Client: The target is a flavin reductase family protein from Clostridia, with this sequence: MNDFIKVSPDELPGNAIRMFNKGWALLTAGDREKWNTMTISWGQLGELWTLPVCTVFVRPARYTYSFMERSDSYTVCLFDEGAYRRELGVLGSESGRDIDKMSGCGLTPVALDGGLTAFREARIVLVIDKLYDHQFDPKQMPEDIMKTAKPFNYSGVADDDLHRLYIGKIREAYLRK

The starting minibinder is: SFLDRFEGEDAEVIFEVNGDRLKIKAVRFEKDGETMYRVYVEEDGAEFTYETDDIDEAEAIVAYYVSN

Modelled complex:
């Protein structure tokens, strides 16, 4: 973390929409002995229950899902737009069941307090404590989201494989110097 | 492989991943004086192809699959 400055969550620079859809992120969960990561491009930063929060979304079919279910805390690492696309591509296209993501796959894992893991190449590191999680309910979803052909749809996806959202408190935030 | 079927196009590869879960090849090419983008995807054995003149749409398609 020598390359980072700890900041208040409400001092984070940039546009949260672009941070996720253009910069992408790594969602990392588990502990020092066994952790896993996956690339995400969906996420939310905001205010809920008078707390700074980050929301992420994971399909039950992804290996990282079991890590999220067992973890009280996790990290979200956000990247500069266009940076590390090959490495993020690998981490999004391969399962931790099949490859050793703890190697970093071209990125550099950094140990944090509490057995958490981040990546040195990140622009922003968020340390998150889980508050609430719930799987999307197809009965509450917009019809066009449920029926429209890919992308941005669930046509052909089993009801029990819709994304589970995880809302967490941003406990710590780090910004690359 | 699936991605090999798209070799030989006069196009610039702007993103490529060839994983077990997901294969993507996104290209930029010229058509009738316009810059165009095409995204080839194989996800869990299913194939999809997208074409657009909007780089932001092409990038959004890639981002969707990488995070799905």
């Amino acid at each position: 973390m020598n390359d980072f400055i700890k900041v208040s969550p409400d001092e984070l620079p940039g546009n949260a929409i672009r941070m996720f859809n253009k910069g992408w992120a790594l969602l990392t969960a588990g502990d020092r002995e066994k952790w896993n990561t996956m690339t995400i491009s969906w996420g939310q930063l905001g205010e809920l229950w008078t707390l700074p929060v980050c929301t992420v979304f994971v399909r039950p079919a992804r290996y990282t899902y079991s890590f999220m279910e067992r973890s009280d805390s996790y990290t979200v690492c956000l990247f500069d737009e266009g940076a590390y696309r090959r490495e993020l591509g690998v981490l999004g296209s391969e399962s931790g069941r099949d490859i050793d993501k703890m190697s970093g796959c071209g990125l550099t894992p950094v140990a944090l307090d509490g057995g958490l893991t981040a990546f040195r190449e990140a622009r922003i590191v968020l340390v998150i404590d889980k508050l609430y999680d719930h799987q999307f309910d197809p009965k509450q979803m917009p019809e066009d989201i449920m029926k429209t052909a890919k992308p941005f749809n669930y046509s052909g996806v089993a009801d029990d494989d819709l994304h589970r959202l995880y809302i967490g408190k941003i406990r710590e935030a780090y910004l690359r110097k | 492989s699936f991605l090999d079927r798209f070799e030989g196009e006069d196009a610039e590869v702007i993103f490529e991943v060839n994983g077990d879960r997901l294969k993507i090849k996104a290209v930029r090419f010229e058509k009738d004086g316009e810059t165009m983008y095409r995204v080839y995807v194989e996800e869990d054995g299913a194939e999809f192809t997208y074409e657009t003149d909007d780089i932001d749409e092409a990038e959004a398609i890639v981002a969707y699959y990488v995070s799905n």

Consultant: Every structure and binding outcome here is computed from predicted interfaces, not measured.

Client: What does the first round, F15L in the binder's first strand, do?

Consultant: It is predicted to weaken binding. The F15 ring rests against target W24 and R85, whereas leucine loses W24 and only grazes R85. This spot probably needs the ring's reach and broad face. The starting sequence remains the working design.

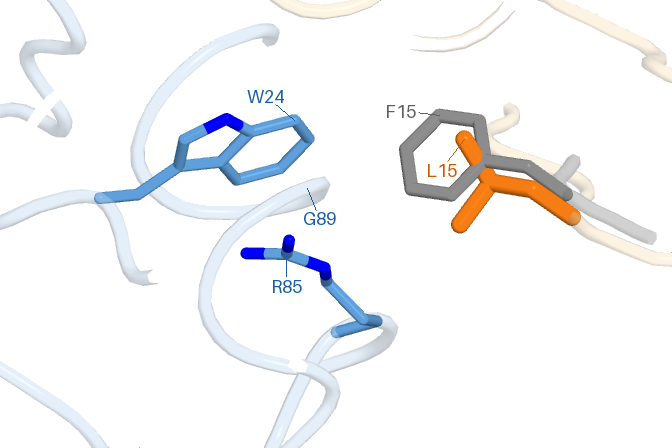
F15L beside target W24, R85 and G89, with the old side chain in gray, the new one in orange and target residues in blue. In every panel, a dashed line is a polar contact in that particular model; only those that persist from model to model count as bonds in the text.

Client: What about E43D together with N68G?

Consultant: Predicted affinity stays about level, so neither is kept. The shorter aspartate, in the third strand, gives up a salt bridge to target K150. At the binder's C-terminus, glycine trades a backbone hydrogen bond with target R59 for one with H163.

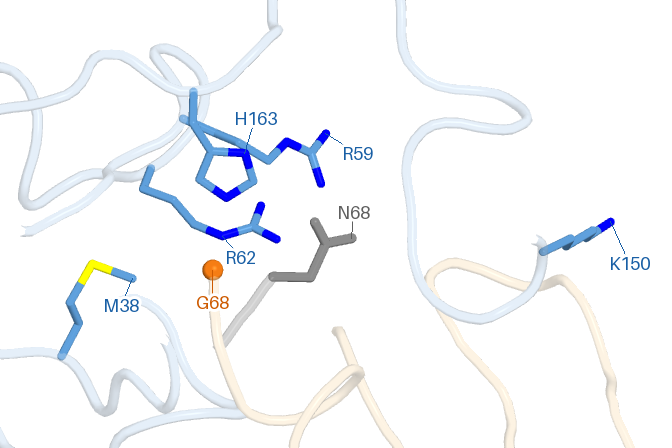
N68G with target M38, R59, R62, K150 and H163.

Client: And Y65M, in the second helix?

Consultant: The model sees little difference in binding, and tyrosine stays. It only brushes target K150 and methionine makes no lasting contact, so this position seems peripheral.

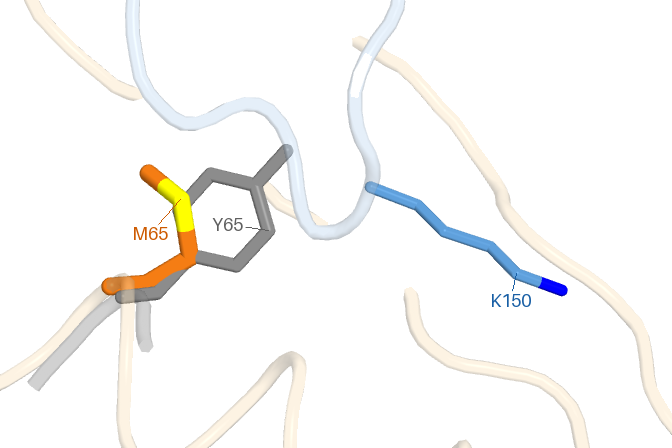
Y65M near target K150.

Client: How does S67V, at the end of that helix, fare?

Consultant: It is computed to be unfavorable and is dropped. Serine lies against target I40 and S41 and hydrogen bonds to S41. With valine, the model cannot place the binder reliably, so there are no new contacts to compare. A branched side chain without a hydroxyl may fit poorly here.

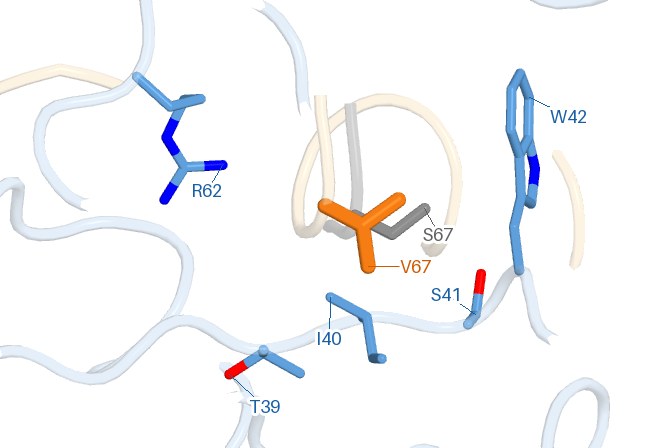
S67V among target T39, I40, S41, W42 and R62.

Client: What happens with A60F, earlier in the helix?

Consultant: Predicted binding hardly moves, so alanine stays. It touches target F152, while phenylalanine meets target N21 and K22 instead, and binder Y64 also loses F152. The gains and losses may cancel.

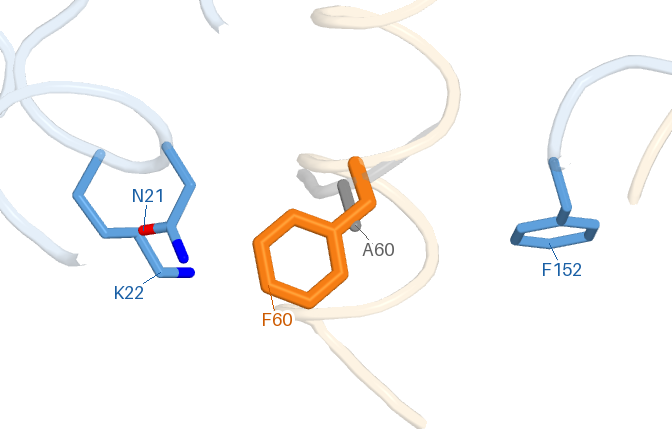
A60F with target N21, K22 and F152.

Client: Suppose D56E and S67G come together, both in that helix.

Consultant: The design is predicted to bind much more tightly. Glutamate preserves the salt bridge to target K22, and glycine replaces serine's contacts with a hydrogen bond between its backbone and that of target S41. Elsewhere, binder L22 bonds backbone to backbone with target S93, binder E43 pairs with target R62, and binder N68 gives up its bond to target R59 and gains one to S41.

Removing the side chain at 67 may let the helix sit closer, which would fit the valine result, but neither change is tested alone. Both enter the working design.

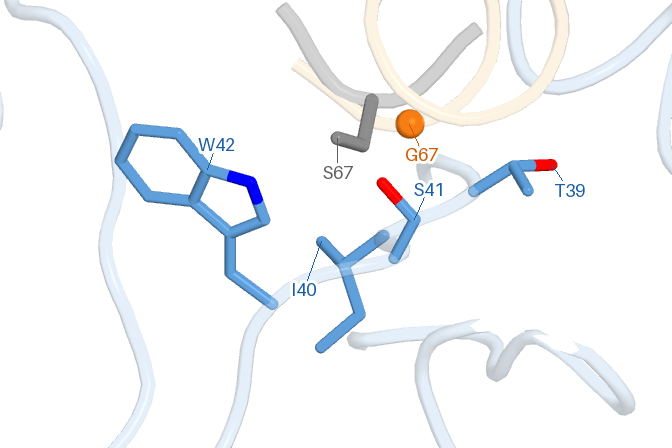
S67G against target T39, I40, S41 and W42.

Client: On that background, what does N68K do?

Consultant: Predicted affinity decreases, and asparagine stays. It now hydrogen bonds to target S41 and H163, nestles against W42 and bonds to R62 through its backbone. Lysine exchanges all this for contact with target R59, and the G67–S41 bond and E43–R62 bridge disappear. A long, positive side chain probably suits this arginine-lined site less than a compact amide.

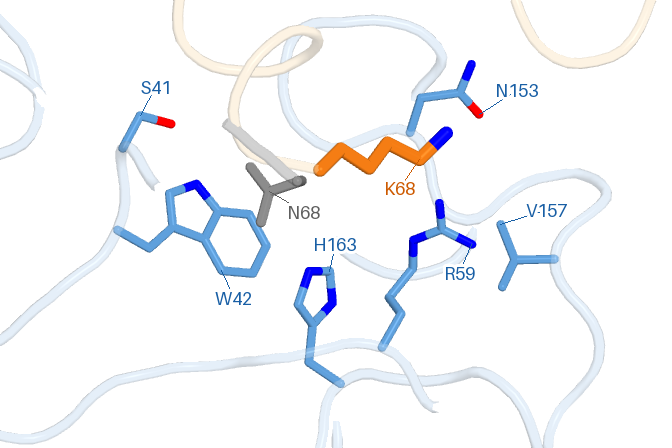
N68K with target S41, W42, R59, N153, V157 and H163.

Client: How about R21L, in a loop, with E57A in the second helix?

Consultant: That pair is less likely to bind, by the model, and is set aside. Despite their like charges, binder R21 lies along target R62, and it hydrogen bonds to the backbone of target G92. Leucine loses both and touches target S95, while binder L22 loses its backbone bond to S93. Position 57 has no stable contact either way, so I suspect the arginine's loss, though the pair leaves that unproven.

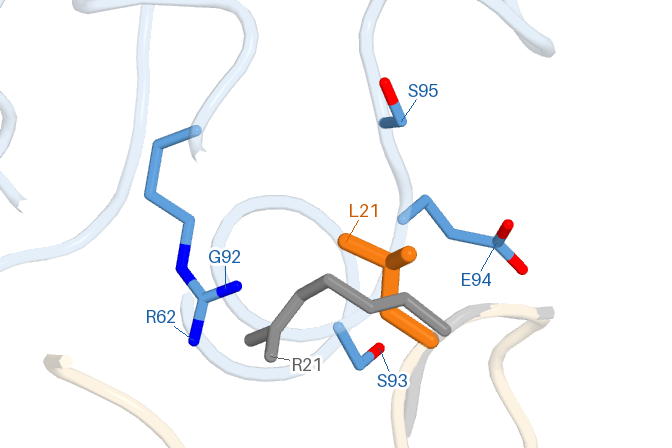
R21L beside target R62, G92, S93, E94 and S95.

Client: What about A63Y in the second helix, with N68M?

Consultant: Together they are computed to be strongly unfavorable, and neither is kept. Tyrosine retains alanine's contacts with target W24 and S41 and adds N21, K22 and R85. Methionine still touches target W42 and H163 but cannot make asparagine's side-chain hydrogen bonds. The G67–S41 bond and E56–K22 bridge are lost, and binder E43 switches from target R62 to R59. The extra bulk may displace the helix, but either change could be responsible.

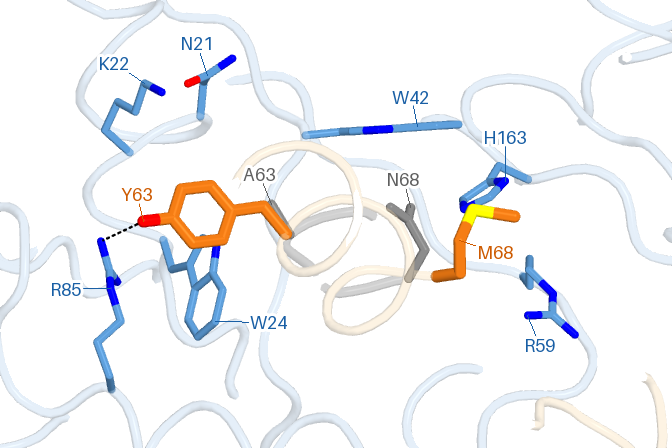
A63Y and N68M with target N21, K22, W24, W42, R59, R85 and H163.

Client: And D20N, in the loop beside binder R21?

Consultant: It is predicted to strengthen binding. Aspartate bonds to target E94 through its backbone but puts negative charge near both E94 and D98. Asparagine keeps that bond and adds a side-chain hydrogen bond to E94. A neutral amide of similar size plausibly relieves the repulsion. D20N joins the working design.

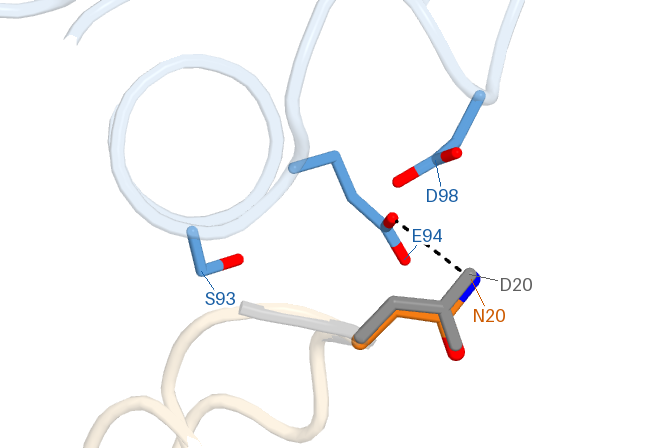
D20N near target S93, E94 and D98.

Client: What does V66A do, near the end of the second helix?

Consultant: The design is predicted to bind more weakly, so valine stays. It touches target W24 and T39, whereas alanine reaches only W24, and binder E43 again switches from R62 to R59. Alanine probably leaves this space underfilled.

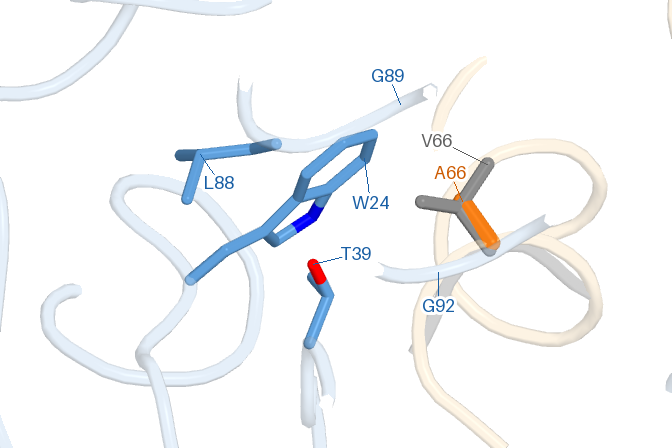
V66A with target W24, T39, L88, G89 and G92.

Client: What about I24L, in the binder's second strand?

Consultant: Predicted affinity increases. Neither residue has a lasting contact with the target, so direct contacts don't explain it. Elsewhere, binder E43 adds a salt bridge to target R59, binder D44 gains one to R62, and binder F48 meets target S155, while binder V66 loses T39. Leucine may subtly adjust how the binder's strands sit. The working design takes I24L.

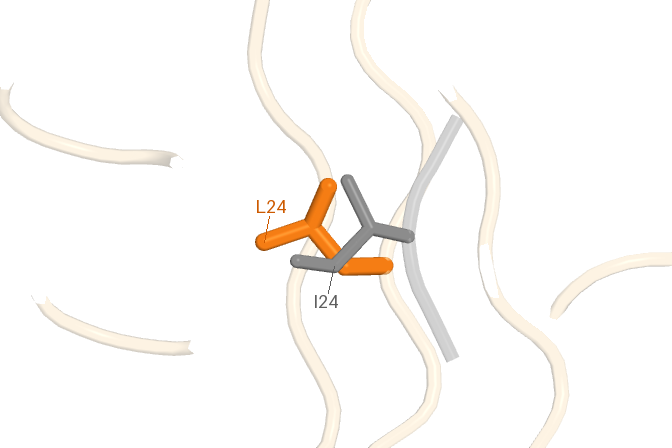
I24L, with no target residue close enough to be drawn.

Client: How does Y64K fare, in the second helix?

Consultant: It is computed to be roughly neutral, and tyrosine stays. The ring contacts target W42, F152 and N153, and the residue hydrogen bonds to the backbone of Y154. Lysine lies along target P151 and N153 and bonds to the N153 backbone. Its long carbon chain and polar tip may do a similar job.

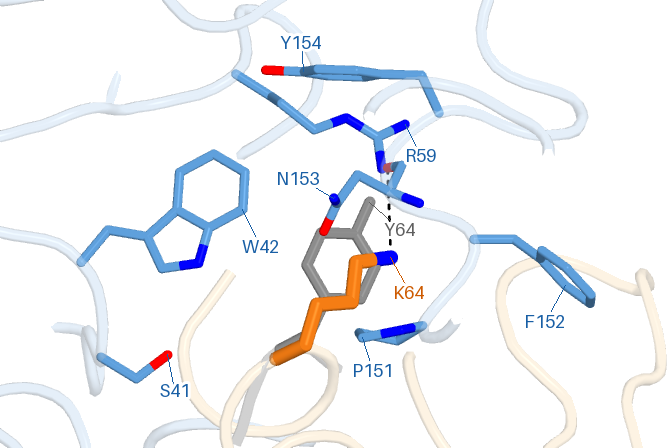
Y64K with target S41, W42, R59, P151, F152, N153 and Y154.

Client: And V66I?

Consultant: Predicted affinity is essentially unchanged, so it is not adopted. Isoleucine keeps target W24 and also reaches T39 and G89. There seems to be room for another carbon, but little reward for it.

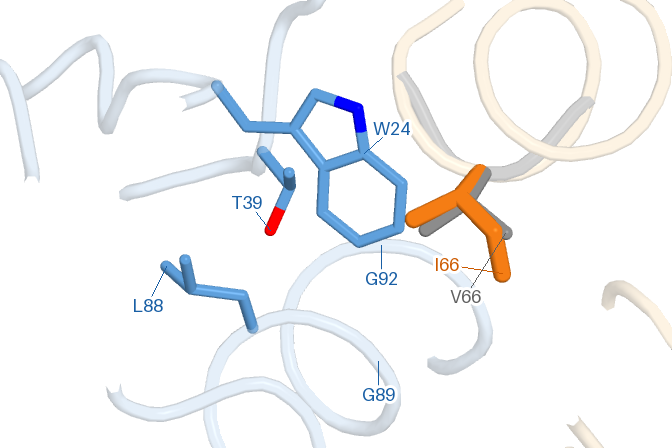
V66I among target W24, T39, L88, G89 and G92.

Client: What does A63L do on its own?

Consultant: It is predicted to weaken binding sharply and is discarded. Leucine keeps the backbone bond to target S41 but loses W24, touching N21 and S41 instead. Binder E43 and D44 lose their bridges to target R62, and binder F48 leaves S155. This suggests that only a small residue lets the helix seat well, consistent with the round containing A63Y.

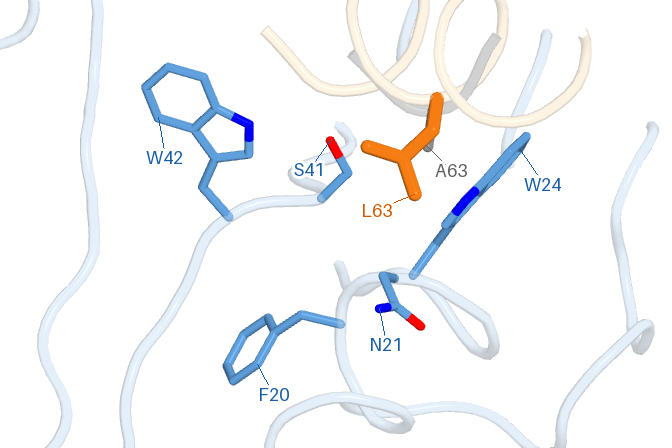
A63L with target F20, N21, W24, S41 and W42.

Client: What happens with V66Y?

Consultant: By the model, it is less likely to bind, and valine remains. Tyrosine extends beyond target W24 to T39, G89 and G92 and hydrogen bonds to the backbones of S41 and G89, while binder Y50 and Y64 gain target P151. However, binder E43 and D44 lose their bridges to target R59 and R62. The ring may shift the binder, costing more than it gains locally.

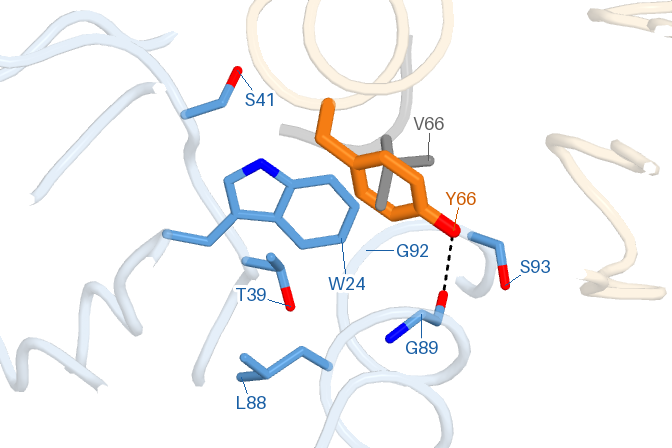
V66Y with target W24, T39, S41, L88, G89, G92 and S93.

Client: Which design is best overall?

Consultant: The one carrying D20N, I24L, D56E and S67G. It is predicted to bind far more tightly than the start, with a confidently modelled interface. Its sequence is: SFLDRFEGEDAEVIFEVNGNRLKLKAVRFEKDGETMYRVYVEEDGAEFTYETDDIEEAEAIVAYYVGN

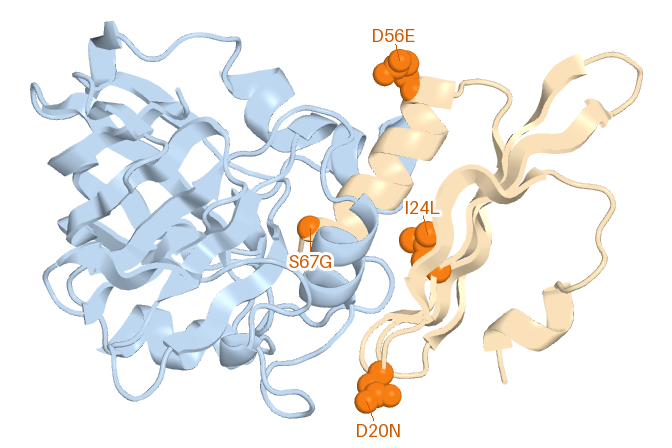
The final complex, with the target in pale blue, the binder in pale orange and side chains differing from the start as orange spheres.

Client: So what does this target want from a binder?

Consultant: The predictions favor a second helix lying close against target W24, S41 and W42. That means alanine at binder position 63, valine or isoleucine at 66, probably glycine at 67, and asparagine's hydrogen-bonding amide at 68. Tyrosine and lysine both serve at 64.

Beside the helix, they favor an aromatic ring at 15 against target W24 and R85, and leucine at 24, which seems to act indirectly. The loop along target G92 to E94 does better with a neutral amide at 20 and probably arginine at 21. Acidic binder residues complement the target's positive charges: E43 and D44 at R59 and R62, E56 and E59 at K22, and E57 at K150.

They disfavor bulk at 63, valine at 67, lysine at 68, alanine or tyrosine at 66, and negative charge facing target E94 and D98. Extra local contacts tend not to help when they come at the cost of hydrogen bonds and salt bridges elsewhere.